# Side-chain swaps in an antibody Fv against Lacticaseibacillus acetyl-CoA carboxylase

An asparagine in a loop just past the end of a helix was the landmark of this site on Lacticaseibacillus acetyl-CoA carboxylase, offering the antibody both its side chain and its backbone. All structures and rankings here came from computational prediction, and none was checked by experiment.

Target: MNKDAKIICDRIDQHFHPRRNHQYHIDVVNVSFLGKFNFFYKDMSKTERQRSIPLHSVESQDIEYLQQILRGISEHTNLSFEFHGFINGERWASNDRIIERQPSEMELSDGNPF

Starting Fv: VH: QITLKESGPTLVKPTQTLTLTCSFSGFSLSPGAVDVGWIRQPPGKALEWLALIYYDDDTEHTTSLKTRLTISKDTSKNQVVLTMTNMDPVDTATYYCARMSKSIFGNGYYPAIWGQGTTVTVSS VL: ELVLTQPPSVSAAPGQKVTISCSGSSSKFGRLVVSWYQQLPGTAPKLLIYDNNPRPSGIPDRFSGSKSGTSATLGITGLQTGDEADYYCGTAASSNNPGVFGGGTELTVL

Modelled complex:
Amino acid sequence: MNKDAKIICDRIDQHFHPRRNHQYHIDVVNVSFLGKFNFFYKDMSKTERQRSIPLHSVESQDIEYLQQILRGISEHTNLSFEFHGFINGERWASNDRIIERQPSEMELSDGNPF
Amino acid sequence: QITLKESGPTLVKPTQTLTLTCSFSGFSLSPGAVDVGWIRQPPGKALEWLALIYYDDDTEHTTSLKTRLTISKDTSKNQVVLTMTNMDPVDTATYYCARMSKSIFGNGYYPAIWGQGTTVTVSS
Amino acid sequence: ELVLTQPPSVSAAPGQKVTISCSGSSSKFGRLVVSWYQQLPGTAPKLLIYDNNPRPSGIPDRFSGSKSGTSATLGITGLQTGDEADYYCGTAASSNNPGVFGGGTELTVL
């Protein structure tokens, strides 16, 4: 298993204790200006405070390396990924598919940053 | 290290209800984010997807059989159960359960780890 | 309605290379990912290739996968008599679309 994927999976197992009326996913955040991919465990609830727990930070901009990490995680867990901070229309390295990213906070607020 | 095993009757009469159980081994559950599917294979024929249960208990069924199939979890036993009503001789097949894995490129699941299968014969 | 078409059979001698094709009947195939399964006689299917080209742990690198917009290919090099099996391609299942399997390809090692 990829070393970064193993760290992420071990951290997921420390925190994943599924509860009723909770939804869970993994945020993958491309912090391109810092050359990093950051991973967060998200625990979403209608009745309790939502939680975001840092899992790991990977110093890379390489999409193909990101894909190796994601594959290691997906072999371990079926939690969904959400992709943040990617450029609109950015593609996977080996598949020519568009990365289905989440809109930024600015885009959701009508794209008016000021 | 994760294994799956199907169990249930090997012979069923037409019109009877088939109940199959998938048991997990080598997996430490509190329950993980694990999805389970069922696939069948008639003798000498291709694989046919039947049903899927997600870790959050949502389900999917093949359209042609959806009125005859029920898939559920028995959390007290860490098992997945498939029920198929109104069995017919054409339903004679080997039935597999599988741990489903998620594709990273889009919405989709594929059977990554298969059970050994259980052969069910439907005969009068 | 997507149909996956495979040749019914292929054969080659030990040590040789074979390829097995999987063609999609619909333009939807271009945006789907393909998995490949080996079914040895009398056994359950085993995953060989997922997401078009990666191998699960324990699958030797003489098994390879590739995909273009209209077809996918399983390659097997250094053929061994133990590779004699049925091989299936499949697309991933999704919440509103059932999984689809090809009809299978019988590999004979002569």

Antibody residues carry a VH or VL label and are numbered sequentially along each chain; unlabelled residues belong to the target. At the start, that asparagine, N78, was hydrogen-bonded to VH D35 and to the backbones of VH A33 and VH M100. VH I104 lay against the helix at Q67, L70 and R71, while VH F105 reached the loop carrying W92, N95 and R97. Each step was made on the running best and compared with it.

1. VH I104->D/VH Y109->N/VL G30->E ranked far worse, and the Fv could no longer be placed reliably. Besides the isoleucine's seat on the helix, the swaps disturbed VH Y109, which had rested on N78, and VL G30, which had grazed R97. A carboxylate facing nonpolar L70 was a plausible culprit, though the effects could not be separated.

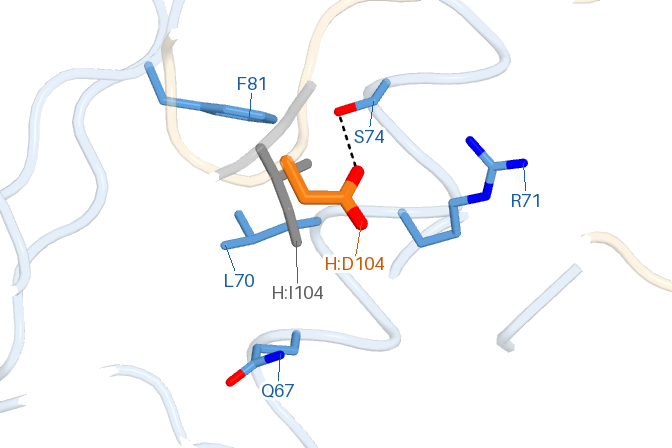
VH I104->D is shown with Q67, L70, R71, S74 and F81, the old side chain in gray, the new in orange and the target residues in blue. Each close-up shows one of several predicted models, with close polar atoms joined by dashes; the discussion ignores those that don't recur across predictions.

2. The combination VH P31->Y/VH A33->W/VL Y50->R ranked worse. The tryptophan kept the backbone bond to N78 and reached beyond F16 and L79 to I12, Y24 and Y41. VL R50 formed a salt bridge with E75 and a hydrogen bond to S74 but gave up the tyrosine's packing against R71, and VH Y31 lost the proline's contact with P18. Those losses, or the cost of fitting an indole, may have outweighed the gains.

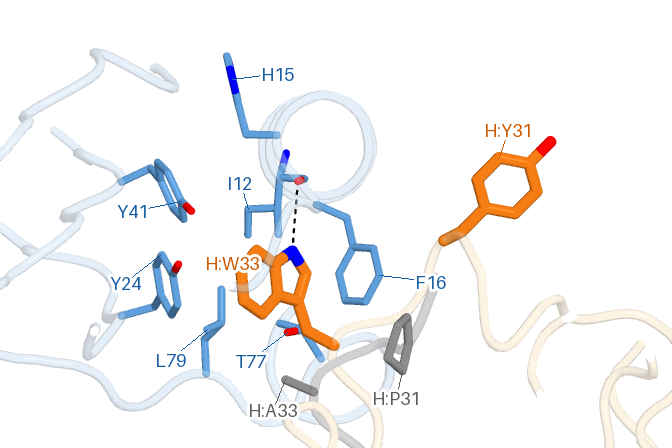
VH A33->W/VH P31->Y is shown with I12, F16, Y24, Y41, T77 and L79.

3. With VH S101->V/VH K102->G, the design ranked far worse and had no dependable pose. The lysine had lain against N78, and the serine had brushed S74 and N78. A branched valine next to a flexible glycine may have reshaped this stretch of CDR-H3.

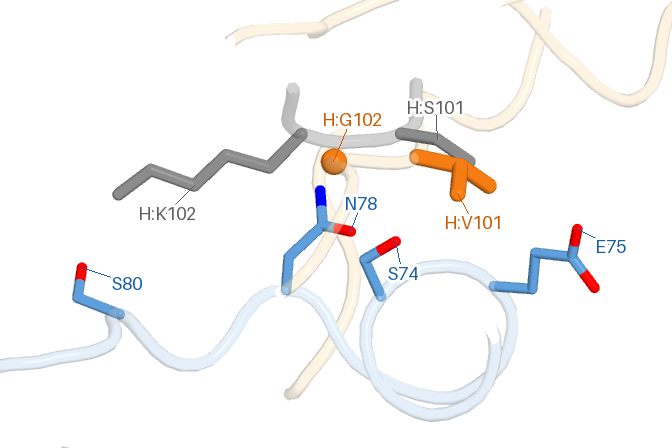
VH K102->G/VH S101->V is laid onto the earlier design's pose, beside S74, E75, N78 and S80.

4. VH Y109->W ranked about the same and was not kept. The tyrosine had leaned on N78, whereas the tryptophan found no consistent partner on the target, which suggested that this packing contributed little.

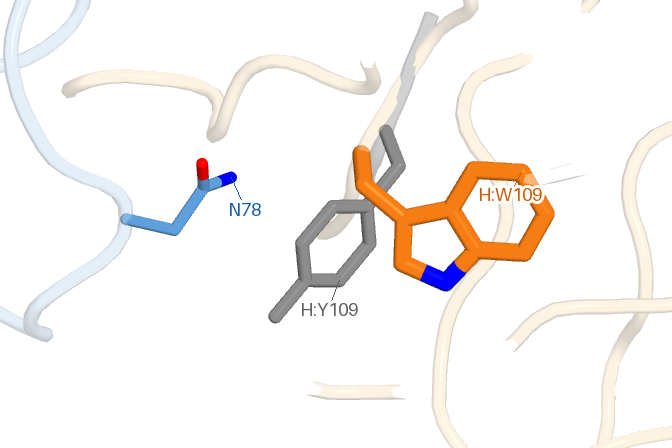
VH Y109->W is shown beside N78.

5. VH D35->Y/VH I104->M/VL N53->Y ranked far worse, leaving the binding mode uncertain. VL N53 had only skimmed R71, but VH D35 had hydrogen-bonded to N78, an arrangement a bulky phenol would be unlikely to reproduce. Replacing the isoleucine on the helix could also have contributed.

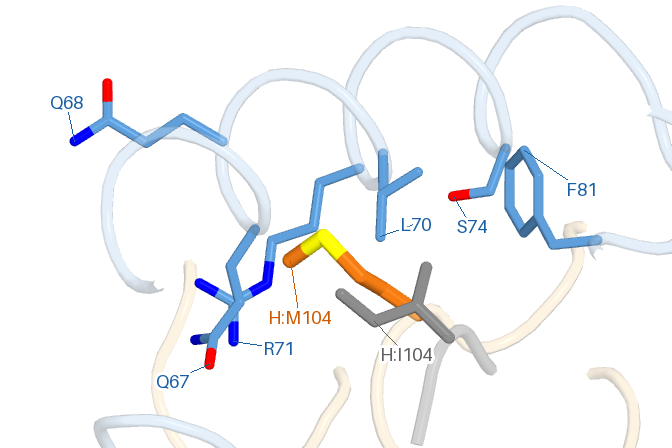
VH I104->M is laid onto the earlier design's pose, with Q67, L70, R71, S74 and F81.

6. On its own, VH R99->Q ranked far worse. The arginine had donated a hydrogen bond to the backbone of H76 at the end of the helix, and with glutamine no credible complex emerged. The exposed carbonyls at a helix's C-terminus suit a positive group, so the shorter, neutral side chain probably lacked the reach, the charge or both.

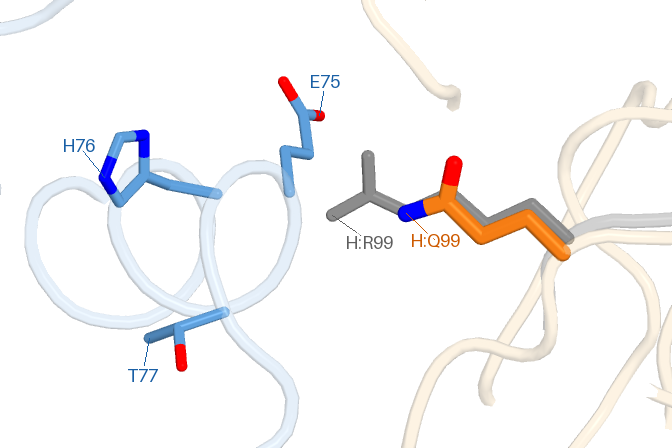
VH R99->Q is shown with E75, H76 and T77.

7. The pair VH I104->M/VL D51->G ranked far worse, again without a trustworthy pose. VL D51 had made no lasting target contact, so suspicion fell on flexible methionine as a substitute for isoleucine against Q67, L70 and R71. The glycine might nevertheless have loosened CDR-L2.

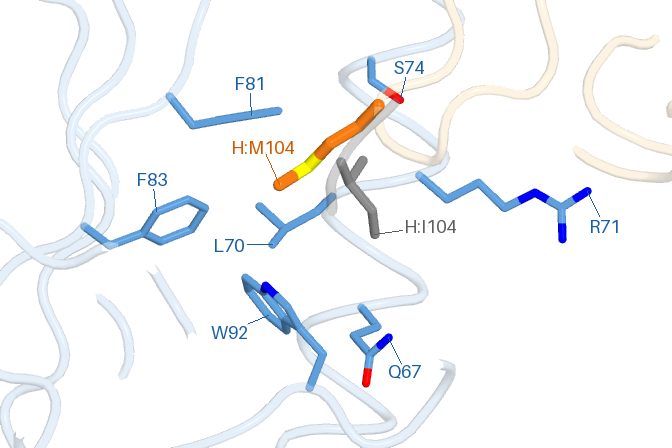
VH I104->M is shown among Q67, L70, R71, F81, F83 and W92.

8. VH Y55->W/VH M100->E ranked far worse, and its placement was unresolved. The tyrosine had covered L79, and the methionine had bonded to N78 through its backbone. Glutamate could in principle make the same bond, so a poorly accommodated charge or crowding by the indole seemed the likelier cause.

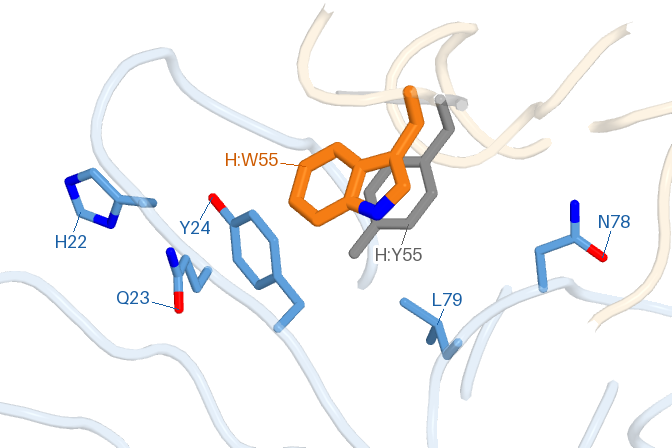
VH Y55->W is shown with H22, Q23, Y24, N78 and L79.

9. The single swap VH G32->M ranked better and became the running best. Glycine had lightly touched F16, and methionine added an equally light contact with H76. Farther away, VH I104 gained packing against S74 and F81. The local change explained little, so the benefit may have come from a subtle reseating of the Fv.

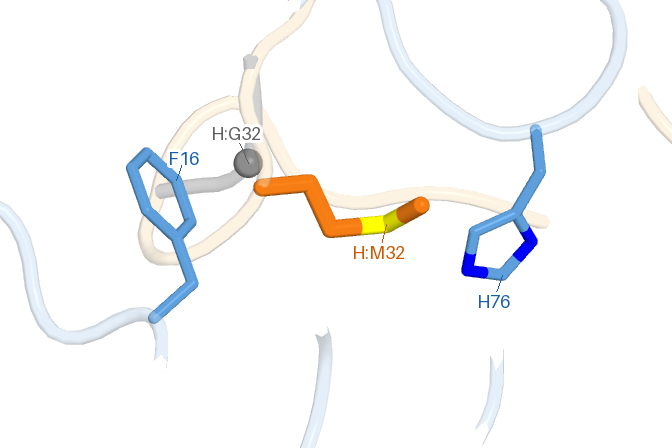
VH G32->M is shown with F16 and H76.

10. VH P31->I/VH K102->P/VL Y50->W ranked far worse. In the running best, VH K102 had lain against N78 and S80 and made a backbone hydrogen bond to N78. Proline, which has no amide hydrogen, stayed beside N78 but lost that bond and the S80 contact. This looked like the main cost, since VL W50 still met R71 and VH I31 remained peripheral.

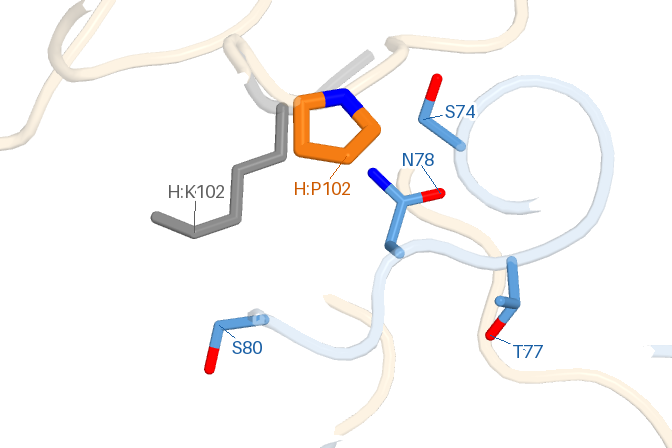
VH K102->P is shown with S74, T77, N78 and S80.

11. With VH F105->Y/VH G108->Y, the design ranked better, and both swaps were carried forward. VH Y105 kept a ring against W92 and formed hydrogen bonds to R71 and N95. VH Y108 hydrogen-bonded to R97 from a position where glycine had made no steady contact. VH I104 meanwhile traded S74 and F81 for Q67. Either tyrosine could have supplied the gain by matching the polar groups around W92.

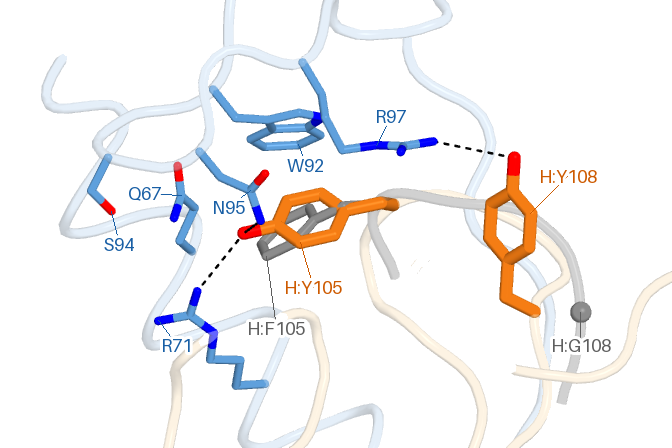
VH F105->Y/VH G108->Y is shown with Q67, R71, W92, N95 and R97.

12. VH P31->I/VH A33->I ranked far worse. VH I31 skimmed F16 and P18 much as proline had. VH I33 still met F16 and L79 but lost alanine's backbone-to-backbone bond with N78, while VH D35 lost its packing against N78 and VH Y55 came away from F16 and L79. The branched side chain probably wedged the target loop outward.

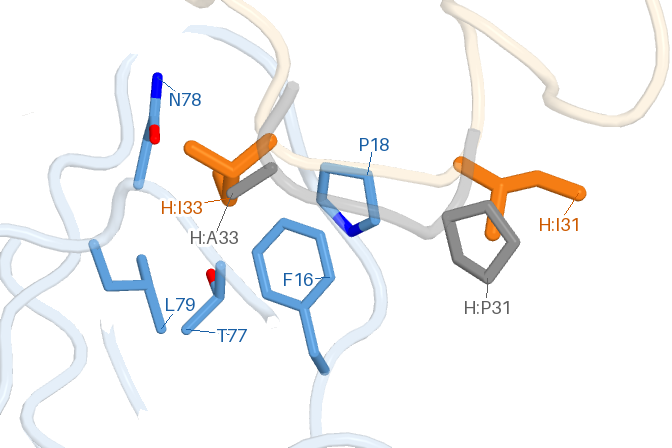
VH A33->I/VH P31->I is shown with F16, P18, T77, N78 and L79.

13. The triple swap VH P31->K/VH M32->V/VH I104->D ranked far worse. The Fv adopted a different pose, in which neither swapped CDR-H1 residue kept a steady contact and the aspartate hydrogen-bonded to H84 and the backbone of G85, away from the helix. As in step 1, a negative charge appeared ill suited to the surface around L70.

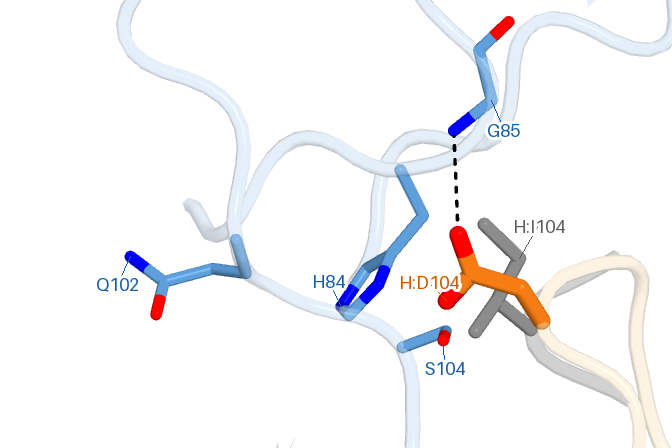
VH I104->D is shown with H84, G85, Q102 and S104 of the target, the old binder laid onto the new pose.

14. VH P31->K/VH I104->Y/VH Y105->F ranked better and took over as the running best. VH Y104 retained the contacts with Q67, L70 and R71, extended to F81 and W92, and hydrogen-bonded to Q67. The restored VH F105 stayed against W92 and R97 without the bonds to R71 and N95, and VH K31 only brushed F16. Elsewhere, VH M32 settled onto H76 and the VL L32 backbone bonded to R97. The new tyrosine's fuller fit was the likeliest source of the gain, though it was never tested alone.

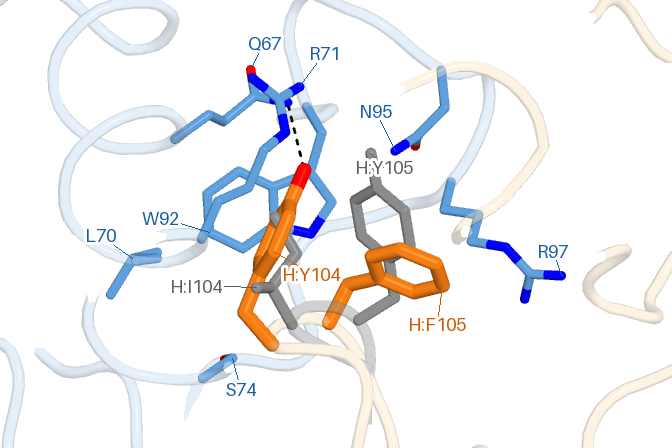
VH I104->Y/VH Y105->F is shown with Q67, L70, R71, W92, N95 and R97.

15. VL L32->M left the ranking essentially unchanged and was not adopted. Leucine's backbone bond to R97 gave way to a glancing contact, suggesting that this bond was dispensable.

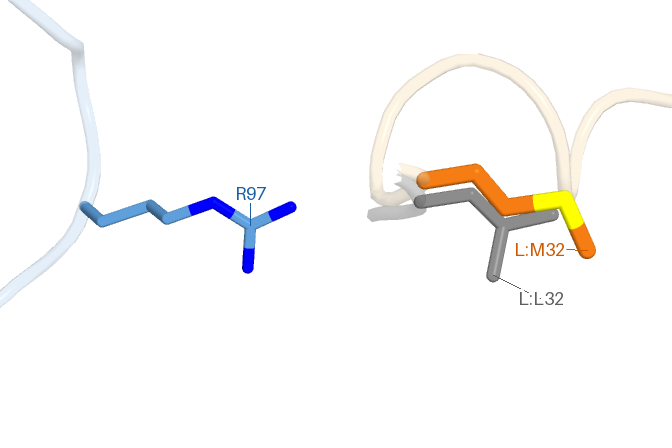
VL L32->M is shown beside R97.

The best design overall came from step 14. It carried VH P31->K/VH G32->M/VH I104->Y/VH G108->Y, ranked far better than the start, and had a confidently predicted interface.

Final Fv: VH: QITLKESGPTLVKPTQTLTLTCSFSGFSLSKMAVDVGWIRQPPGKALEWLALIYYDDDTEHTTSLKTRLTISKDTSKNQVVLTMTNMDPVDTATYYCARMSKSYFGNYYYPAIWGQGTTVTVSS VL: ELVLTQPPSVSAAPGQKVTISCSGSSSKFGRLVVSWYQQLPGTAPKLLIYDNNPRPSGIPDRFSGSKSGTSATLGITGLQTGDEADYYCGTAASSNNPGVFGGGTELTVL

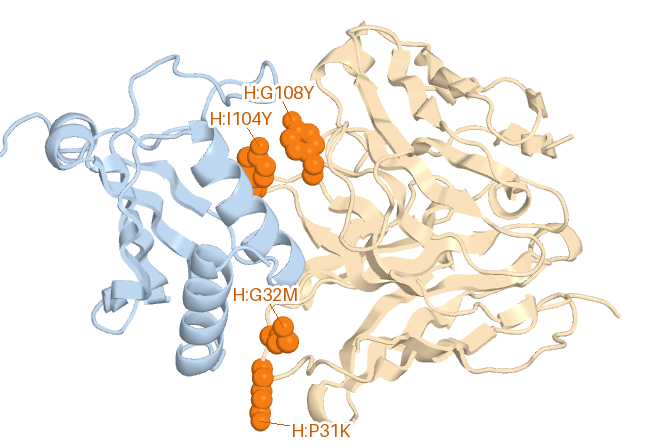
The final complex is shown with the target in pale blue, the binder in pale orange and the side chains that differ from the start as orange spheres.

The predictions favored a binder that held N78 closely, through VH D35 and the backbones of VH A33, VH M100 and VH K102. That arrangement went with a small side chain at VH 33, tyrosine at VH 55 over F16 and L79, and arginine at VH 99 reaching the H76 backbone. Methionine was preferred to glycine at VH 32. Across the site, they favored aromatics: tyrosine at VH 104 spanning the helix, F81 and W92, phenylalanine or tyrosine at VH 105 against W92, and tyrosine at VH 108 bonding to R97. VH 109 and VL 32 each tolerated a conservative swap.

For predicted binding, the clearest thing to avoid was glutamine in place of VH R99. Aspartate or methionine at VH 104, proline or glycine at VH 102, and bulky residues at VH 33 or VH 35 also appeared only in designs that ranked worse, although always alongside other swaps.